# Designing an antibody Fv against a DUF503 domain-containing protein

The target is a DUF503 domain-containing protein: MIQRFCFVKLRDDEVATRGELAELLHAQLTSAGADAVIGLPADDSAARWDLSIVITAASLEAWNALAMLPAMTGVFDELAARSEVVKAWTFDAIR

The starting Fv has heavy (H:) and light (L:) chains, each numbered sequentially: VH: QVQLQQSGAELVKPGASVKLSCKASGYTSPNEYIYWVKQRPGQGLEWIGEIKMSKGTTNFNEKFKSKATLTVDKSSSTAYMQLSSLTSEDSAVYYCTRGGSRAYWGQGTLVTVSA VL: DIQMTQSPASLSVSVGETVTITCRASENIDEYLAWYQQKQGKSPQLLVYAADQLGDGVPSRFSGSGSGTQYSLKINSLQSEDFGSYYCQHYRGKVLTFGGGTKLEIK

Computed backbone of the complex, before any changes:
């Protein structure tokens, strides 16, 4: 099982509406067929970031196919347009 | 894919103004910022400023605040930069770009200021 | 405004060598740093963003690193297509600044 972790620092003028963006991202990712969880900072340990995104896929091949979909590239293009930093890593979950 | 298409080369006289365009195609977001960058022949890159496509809000390098005016036409996904009171120092290639994690660059517009 | 000091200004190297280019910011930029490659007569192209994230389609022989005020671009096993100019750019805050550039030439 694959986990794709994304951490986002928004542009300053996007931060105030990050809750609305989180709801939009969840809806768009779900509509694209992604199994995604969106997070907001819960405490100061996450203060570097404005959003977290965790996407689960059955395999690396499934993740790569999902990531190439126009709907998925569109979501991440929009996110990039609103962001100063997007860092992402793909992990193979140990279970 | 996002593409940024810039207007053609300009040959202009000192003291004149010129208006350059940068049309975004492919996936385009109203929340996108378009950056403008100057490069004189044989020189490095200078950031001029940025404009948010949805709101037309701008930020500038102080050096260029009196030189450059940035506008957008959201309906055509086109950003514009007007350069005023042109001098030989303004002769350069001007790029538009979408900065950040998915940077895309236009092909550049050569502006030549010649008496 | 945050100033960027890029070094070296030029570098003459052979294919297969490893190159490191550095940028120093006048204050903390929190990894809000990009690296661009520009070949003669062409538009700049993104190599690295967020200090250490490779752009789409960028070969893995390129890597970025650093934090705070000190950042580096490394090119392992140089290829003939890697010659050209390289620029760092910070994007911390509302005003952005490029480094002075590094010209990478064939020895």

All structures and binding effects described here are computed, not measured.

## Candidate 1

L:D30W replaces a CDR-L1 aspartate whose backbone hydrogen-bonds to target R48. L:Q53V replaces a CDR-L2 glutamine that rests against target K87 and hydrogen-bonds to the A88 backbone. The variant shows poorer predicted binding. No reliable pose emerges, but valine's inability to make glutamine's hydrogen bond may contribute.

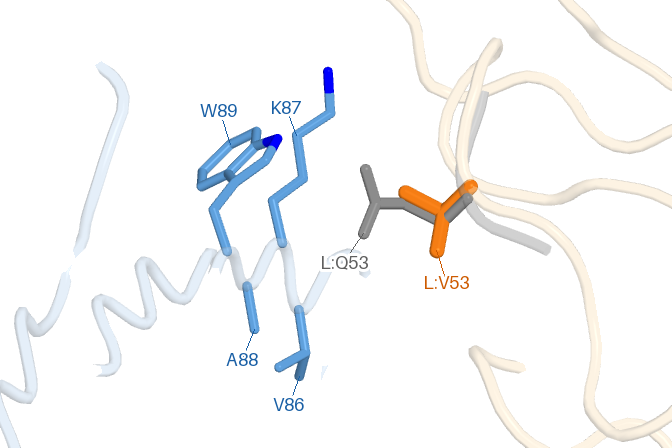
L:Q53V beside target V86, K87, A88 and W89, with the old side chain gray, the new one orange and the target blue. Each close-up shows one of several predicted models, with close polar atoms joined by dashes; only those that persist from model to model count as bonds in the text.

## Candidate 2

L:Y91L changes a CDR-L3 tyrosine that grazes target E84 and V85. With it in place, the binder is predicted to roughly match the running best, which remains the starting design. Leucine only brushes E84, suggesting that neither side chain contributes much.

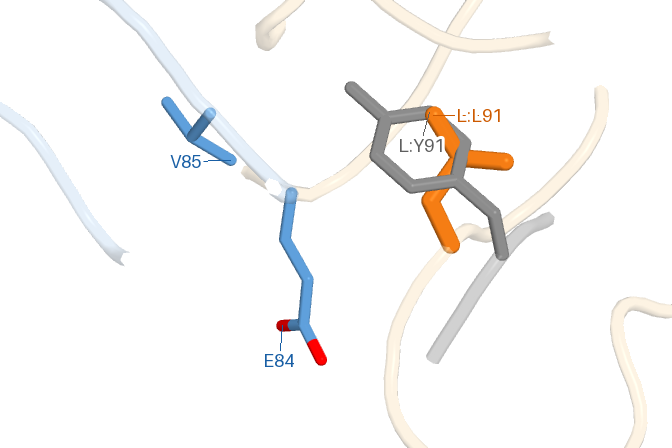
L:Y91L beside target E84 and V85.

## Candidate 3

H:Y27E replaces a CDR-H1 ring lying against target D77 and E78, H:E50W replaces the CDR-H2 salt-bridge partner of R11, and L:Y91F removes a hydroxyl from the ring near E84 and V85. Following these replacements, the modelled complex is less stable. Its geometry is uncertain, but adding an acid beside two acids and removing a charge pair are both plausible costs.

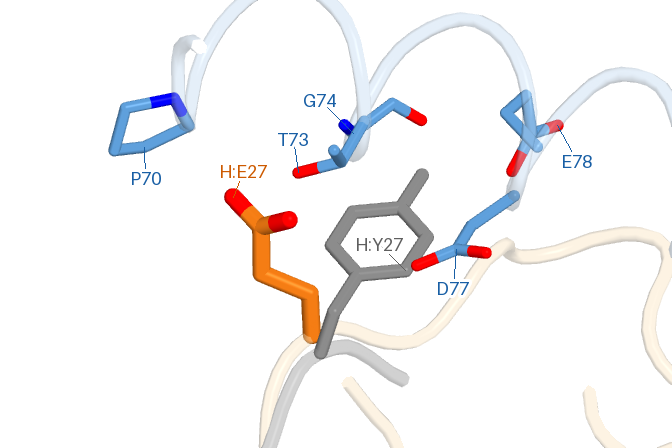
H:Y27E, laid onto the earlier design's pose, with target P70, T73, G74, D77 and E78.

## Candidate 4

L:Y49H changes a framework tyrosine in marginal contact with target V86. According to the prediction, it makes the binder far better at holding the target, and this becomes the running best.

Histidine also only grazes V86. Elsewhere, H:E32 meets target A81 and L:Y32 meets E84, while H:Y35 loses its hydrogen bond to R11 and H:R102 loses its D77 salt bridge and A80 contact. These shifts do not readily explain so large a gain.

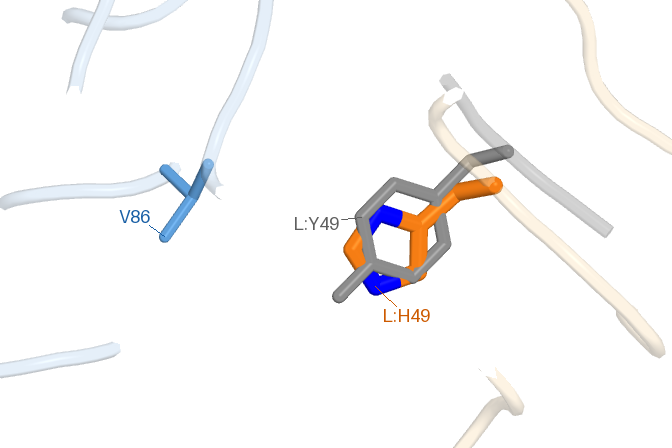
L:Y49H beside target V86.

## Candidate 5

H:S29T alters a CDR-H1 hydrogen-bond partner of target E78, H:R98K alters a CDR-H3 residue skimming D77, and L:Q53E puts a charge on the residue contacting K87 and the A88 backbone. The combination is predicted to reduce affinity greatly. Without a dependable pose the cause is unclear, though even these modest exchanges alter branching, reach and the ability to donate hydrogen bonds.

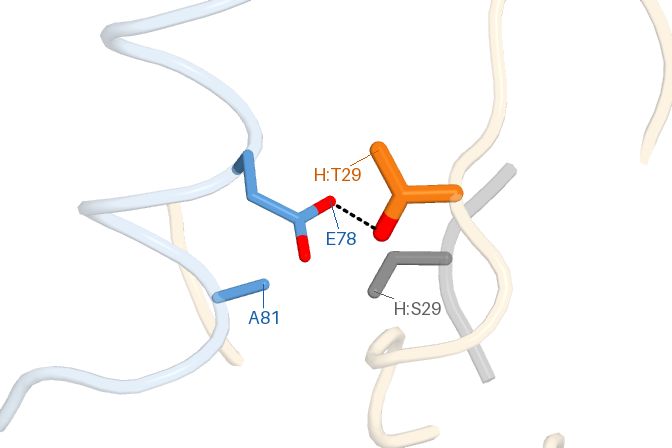
H:S29T beside target E78 and A81.

## Candidate 6

H:E32F replaces a CDR-H1 glutamate lying against target A81, and L:Y91W enlarges the ring that grazes E84 and V85. The variant shows better predicted binding, and both replacements are carried forward.

Phenylalanine keeps the A81 contact, while tryptophan presses against E84 and hydrogen-bonds to its backbone. CDR-H3 gains contacts with target F76, D77 and V86, although H:Y27 releases D77 and E78. A nonpolar neighbor for alanine and a well-placed indole NH could each help.

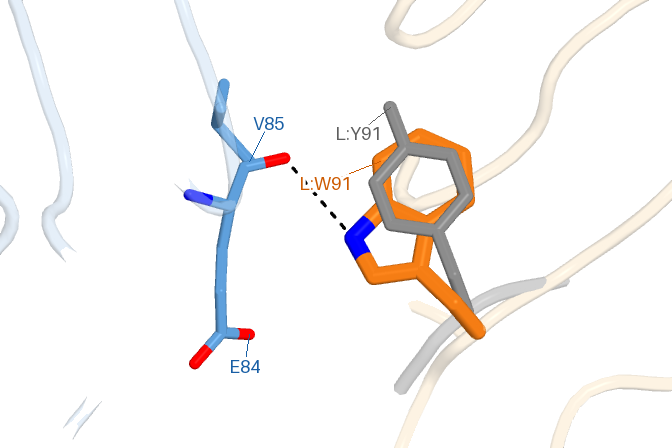
L:Y91W beside target E84 and V85.

## Candidate 7

H:R102A truncates a CDR-H3 arginine that now lies along target F76, D77 and A80 and forms a salt bridge with D77. L:Q53N shortens the glutamine at K87 and A88. With both in place, the binder is expected to fall far below the running best. Alanine scarcely reaches D77 and A80, and asparagine keeps the A88 bond but leaves K87. Lost packing and charge pairing are the likely causes.

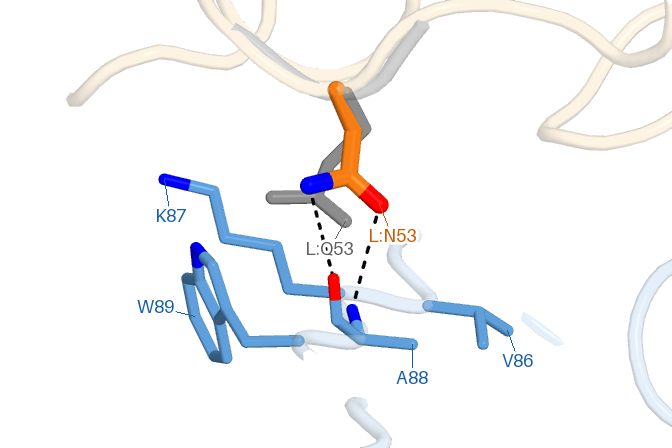
L:Q53N beside target V86, K87, A88 and W89.

## Candidate 8

H:G99F in CDR-H3, L:I29V in CDR-L1 and L:V95P in CDR-L3 change residues with no persistent target contact. Following these replacements, the computed complex is more stable, and all three join the running best.

None of the new residues engages the target steadily either. However, H:V2 settles against target D77 and H:Y27 returns to D77 and E78, while H:F32 leaves A81 and H:R98 loses its bond to the D77 backbone. The benefit may be indirect, through loop shape.

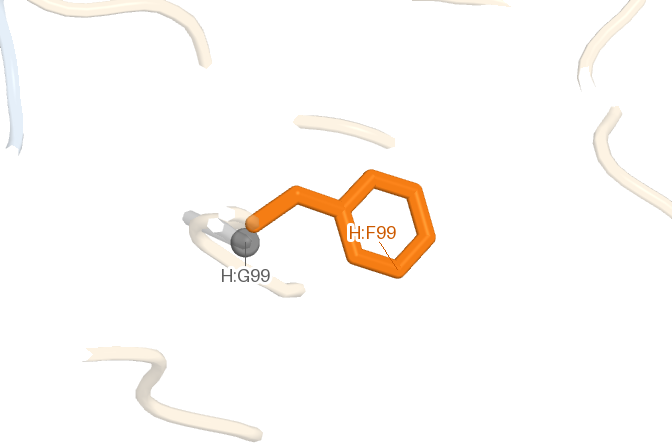
H:G99F, with no target residue near enough to draw.

## Candidate 9

L:W91Y restores tyrosine where tryptophan holds target E84, and L:P95T replaces a proline with no steady contact. According to the prediction, the pair makes the binder far worse at holding the target. Tyrosine loses the E84 backbone bond, and H:V2 and H:Y27 lose their contacts with the D77–E78 patch. This is consistent with a role for the indole, though removing proline may also loosen the loop.

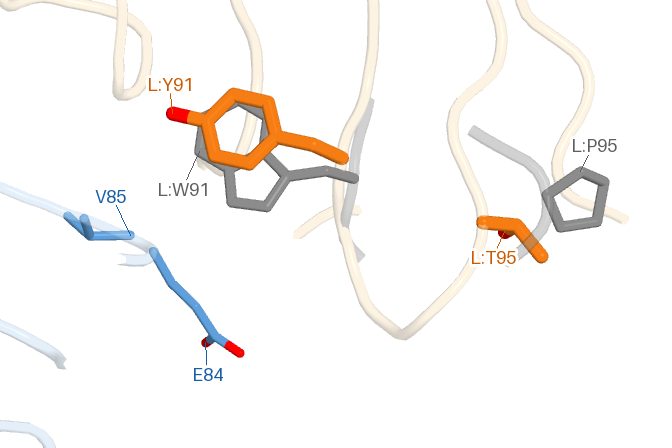
L:W91Y and L:P95T with target E84 and V85.

## Candidate 10

H:T28V replaces a CDR-H1 threonine that hydrogen-bonds to target E78 through both backbone and side chain. H:S29G trims its neighbor, now only brushing E78, and H:Y104F alters a CDR-H3 tyrosine that packs against and hydrogen-bonds to D77. The predicted result is a large reduction in affinity. Valine and phenylalanine make no lasting contact, while glycine stays marginal. The target's carboxylates probably need the lost hydroxyls, and a new bond from H:N31 to E78 appears insufficient.

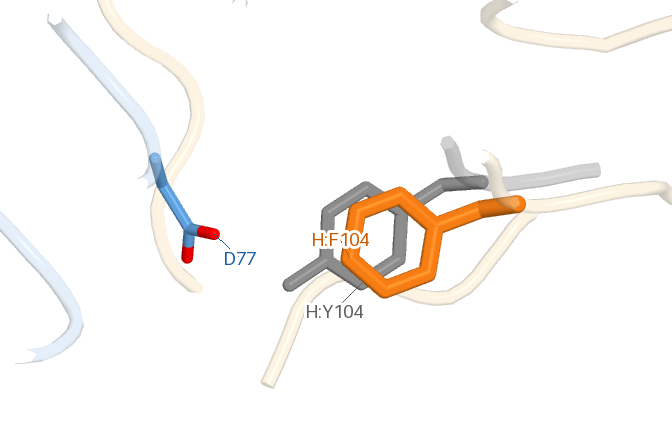
H:Y104F beside target D77.

## Candidate 11

H:Y27F alters the ring against target D77, E78 and A81, H:Y104K replaces a hydrogen-bond partner of D77, and L:D30E lengthens the acid now paired with R48. The variant shows poorer predicted binding. Phenylalanine and lysine both disengage, glutamate hardly reaches R48, and H:T28 loses its backbone bond to E78. Suitable charge or a similar ring seems not to be enough without suitable geometry.

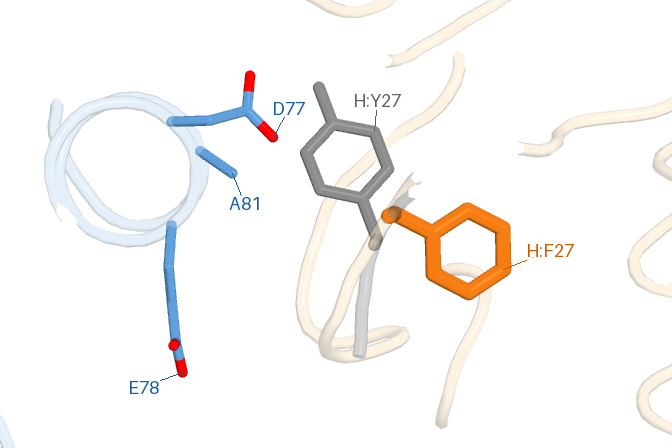
H:Y27F beside target D77, E78 and A81.

## Candidate 12

L:E31R reverses the charge of a CDR-L1 residue that forms a salt bridge with target K87. With it in place, the modelled binder greatly underperforms the running best. Arginine finds no steady partner, and the Fv adopts a different pose, probably because attraction to the lysine has turned into repulsion.

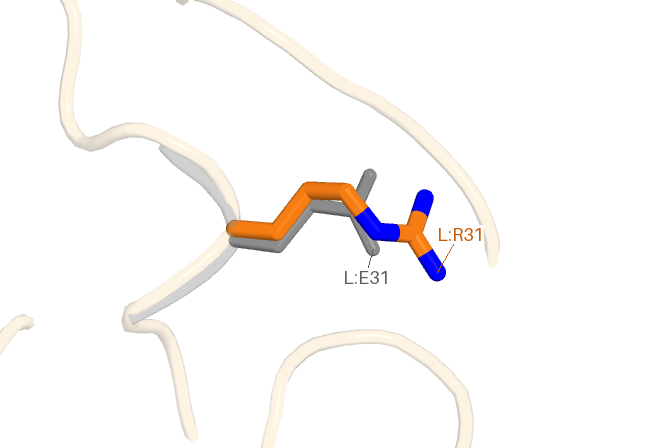
L:E31R, with the old binder laid onto the new pose and no target residue near enough to draw.

## Candidate 13

H:R102V replaces the arginine that spans target F76, D77 and A80 and pairs with the D77 carboxylate. Following this replacement, the predicted complex is less stable. Valine retains only A80, and although H:R98 takes up a salt bridge with D77, H:V2 and H:Y27 lose contacts. Because the replacement stands alone, it suggests that this site favors arginine's length and charge.

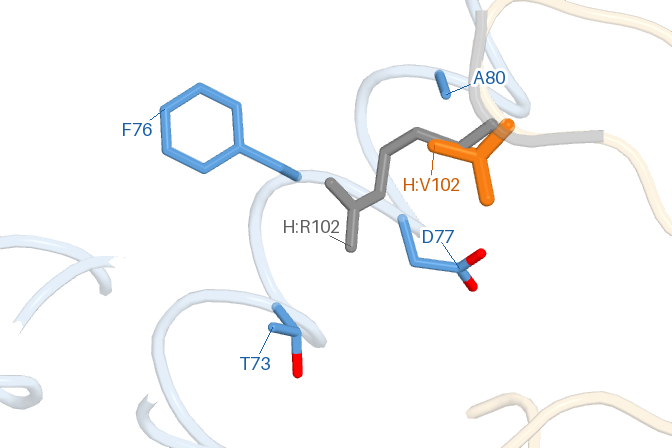
H:R102V beside target T73, F76, D77 and A80.

## Candidate 14

H:R102F replaces the same arginine, L:Y32P replaces a CDR-L1 ring against target E84 and V85, and L:Q53L replaces the amide at K87 and A88. The prediction is a binder much worse at holding the target.

Each new residue keeps some packing, but their links to F76, V85 and A88 disappear, as does the original D77 salt bridge. H:E50 also approaches the like-charged target D13. These costs apparently outweigh new bonds from H:R98 to D77 and from H:Y33 to E14.

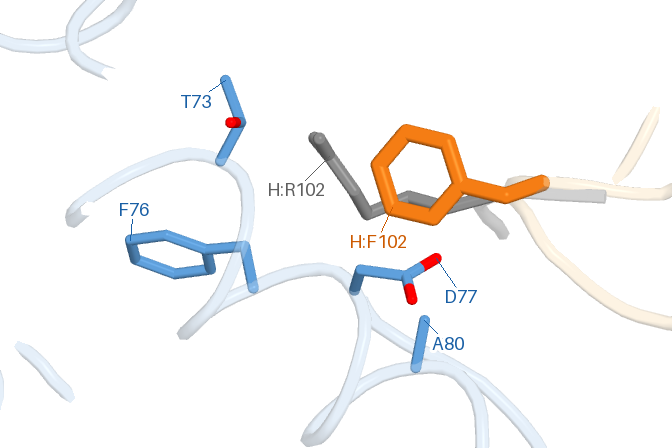
H:R102F beside target T73, F76, D77 and A80.

## Candidate 15

H:S101I enlarges a CDR-H3 serine touching target V86, and L:W91N replaces the tryptophan bonded to the E84 backbone. Together they reduce predicted affinity. Isoleucine reaches target A80, S83, V85 and V86, but asparagine only skims E84, and H:V2 and H:Y27 again lose contacts. The extra packing seems not to cover these losses, though isoleucine's own effect is unknown.

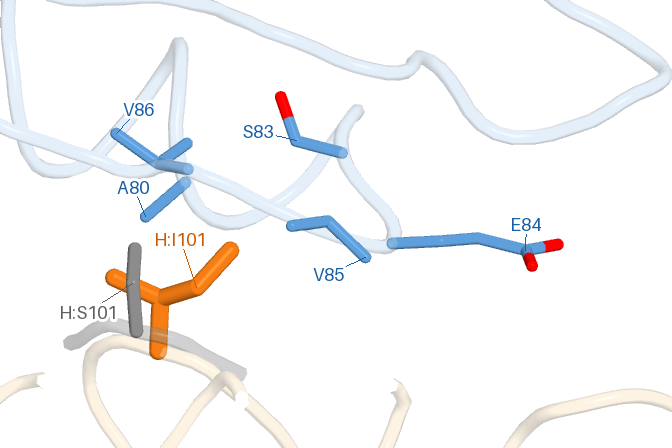
H:S101I beside target A80, S83, E84, V85 and V86.

## Candidate 16

H:Y33E replaces a CDR-H1 tyrosine that rests on target R11 and hydrogen-bonds to D13, and H:R102I replaces the arginine paired with D77. The variant shows poorer computed binding. Glutamate gains a salt bridge with R11 but sits near the acidic D13, which may offset the gain. Isoleucine, like valine, keeps only A80 and cannot supply arginine's charge.

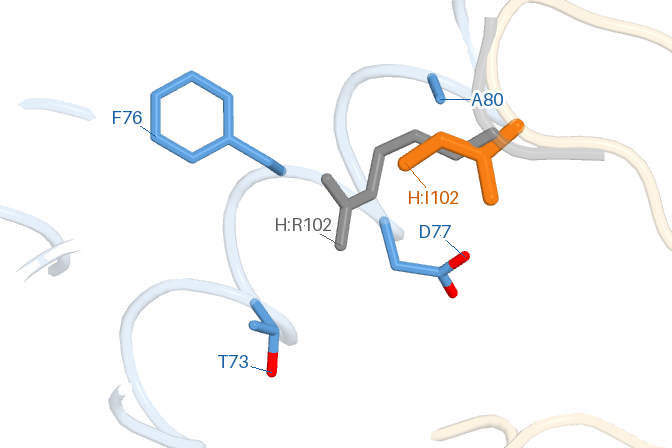
H:R102I beside target T73, F76, D77 and A80.

## The resulting design

The overall best is candidate 8, predicted to bind far better than the start, with a confidently modelled interface. It carries H:E32F, H:G99F, L:I29V, L:Y49H, L:Y91W and L:V95P.

Its sequence is: VH: QVQLQQSGAELVKPGASVKLSCKASGYTSPNFYIYWVKQRPGQGLEWIGEIKMSKGTTNFNEKFKSKATLTVDKSSSTAYMQLSSLTSEDSAVYYCTRFGSRAYWGQGTLVTVSA VL: DIQMTQSPASLSVSVGETVTITCRASENVDEYLAWYQQKQGKSPQLLVHAADQLGDGVPSRFSGSGSGTQYSLKINSLQSEDFGSYYCQHWRGKPLTFGGGTKLEIK

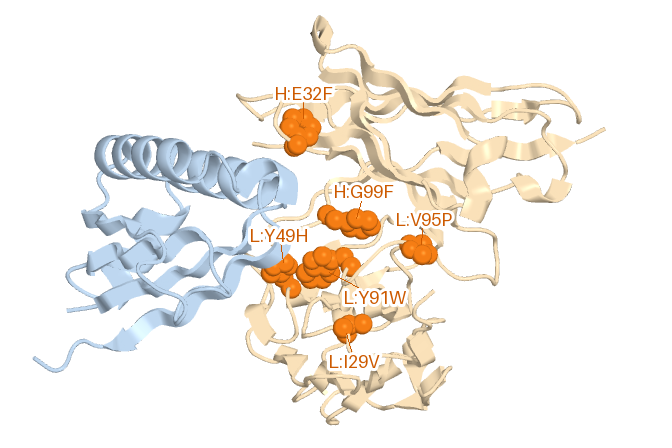
The whole final complex, with the target pale blue, the binder pale orange and side chains that differ from the start as orange spheres.

## What the target wants

Along the target's acidic helix, around D77 and E78, the predictions favor a long cation at H:R102 and hydroxyl-bearing residues at H:Y27, H:T28 and H:Y104.

Along the target's E84–A88 strand, they favor side chains that hydrogen-bond to backbone: L:W91 at E84, L:Q53 at A88 and L:H49, which bonds to V86 in the final model. Acids meet the target's bases, L:E31 and L:D52 at K87 and L:D30 at R48. At the target's mixed R11, D13 and E14 patch, the final model retains H:Y33, H:Y35, H:E50 and H:K52.

Single replacements support L:H49, L:E31 and H:R102 most directly; the other preferences rest on grouped replacements or modelled contacts. The predictions disfavor a cation at L:31, nonpolar substitutes for H:R102, and combinations that strip hydrogen-bond donors or put acids beside the target's acids.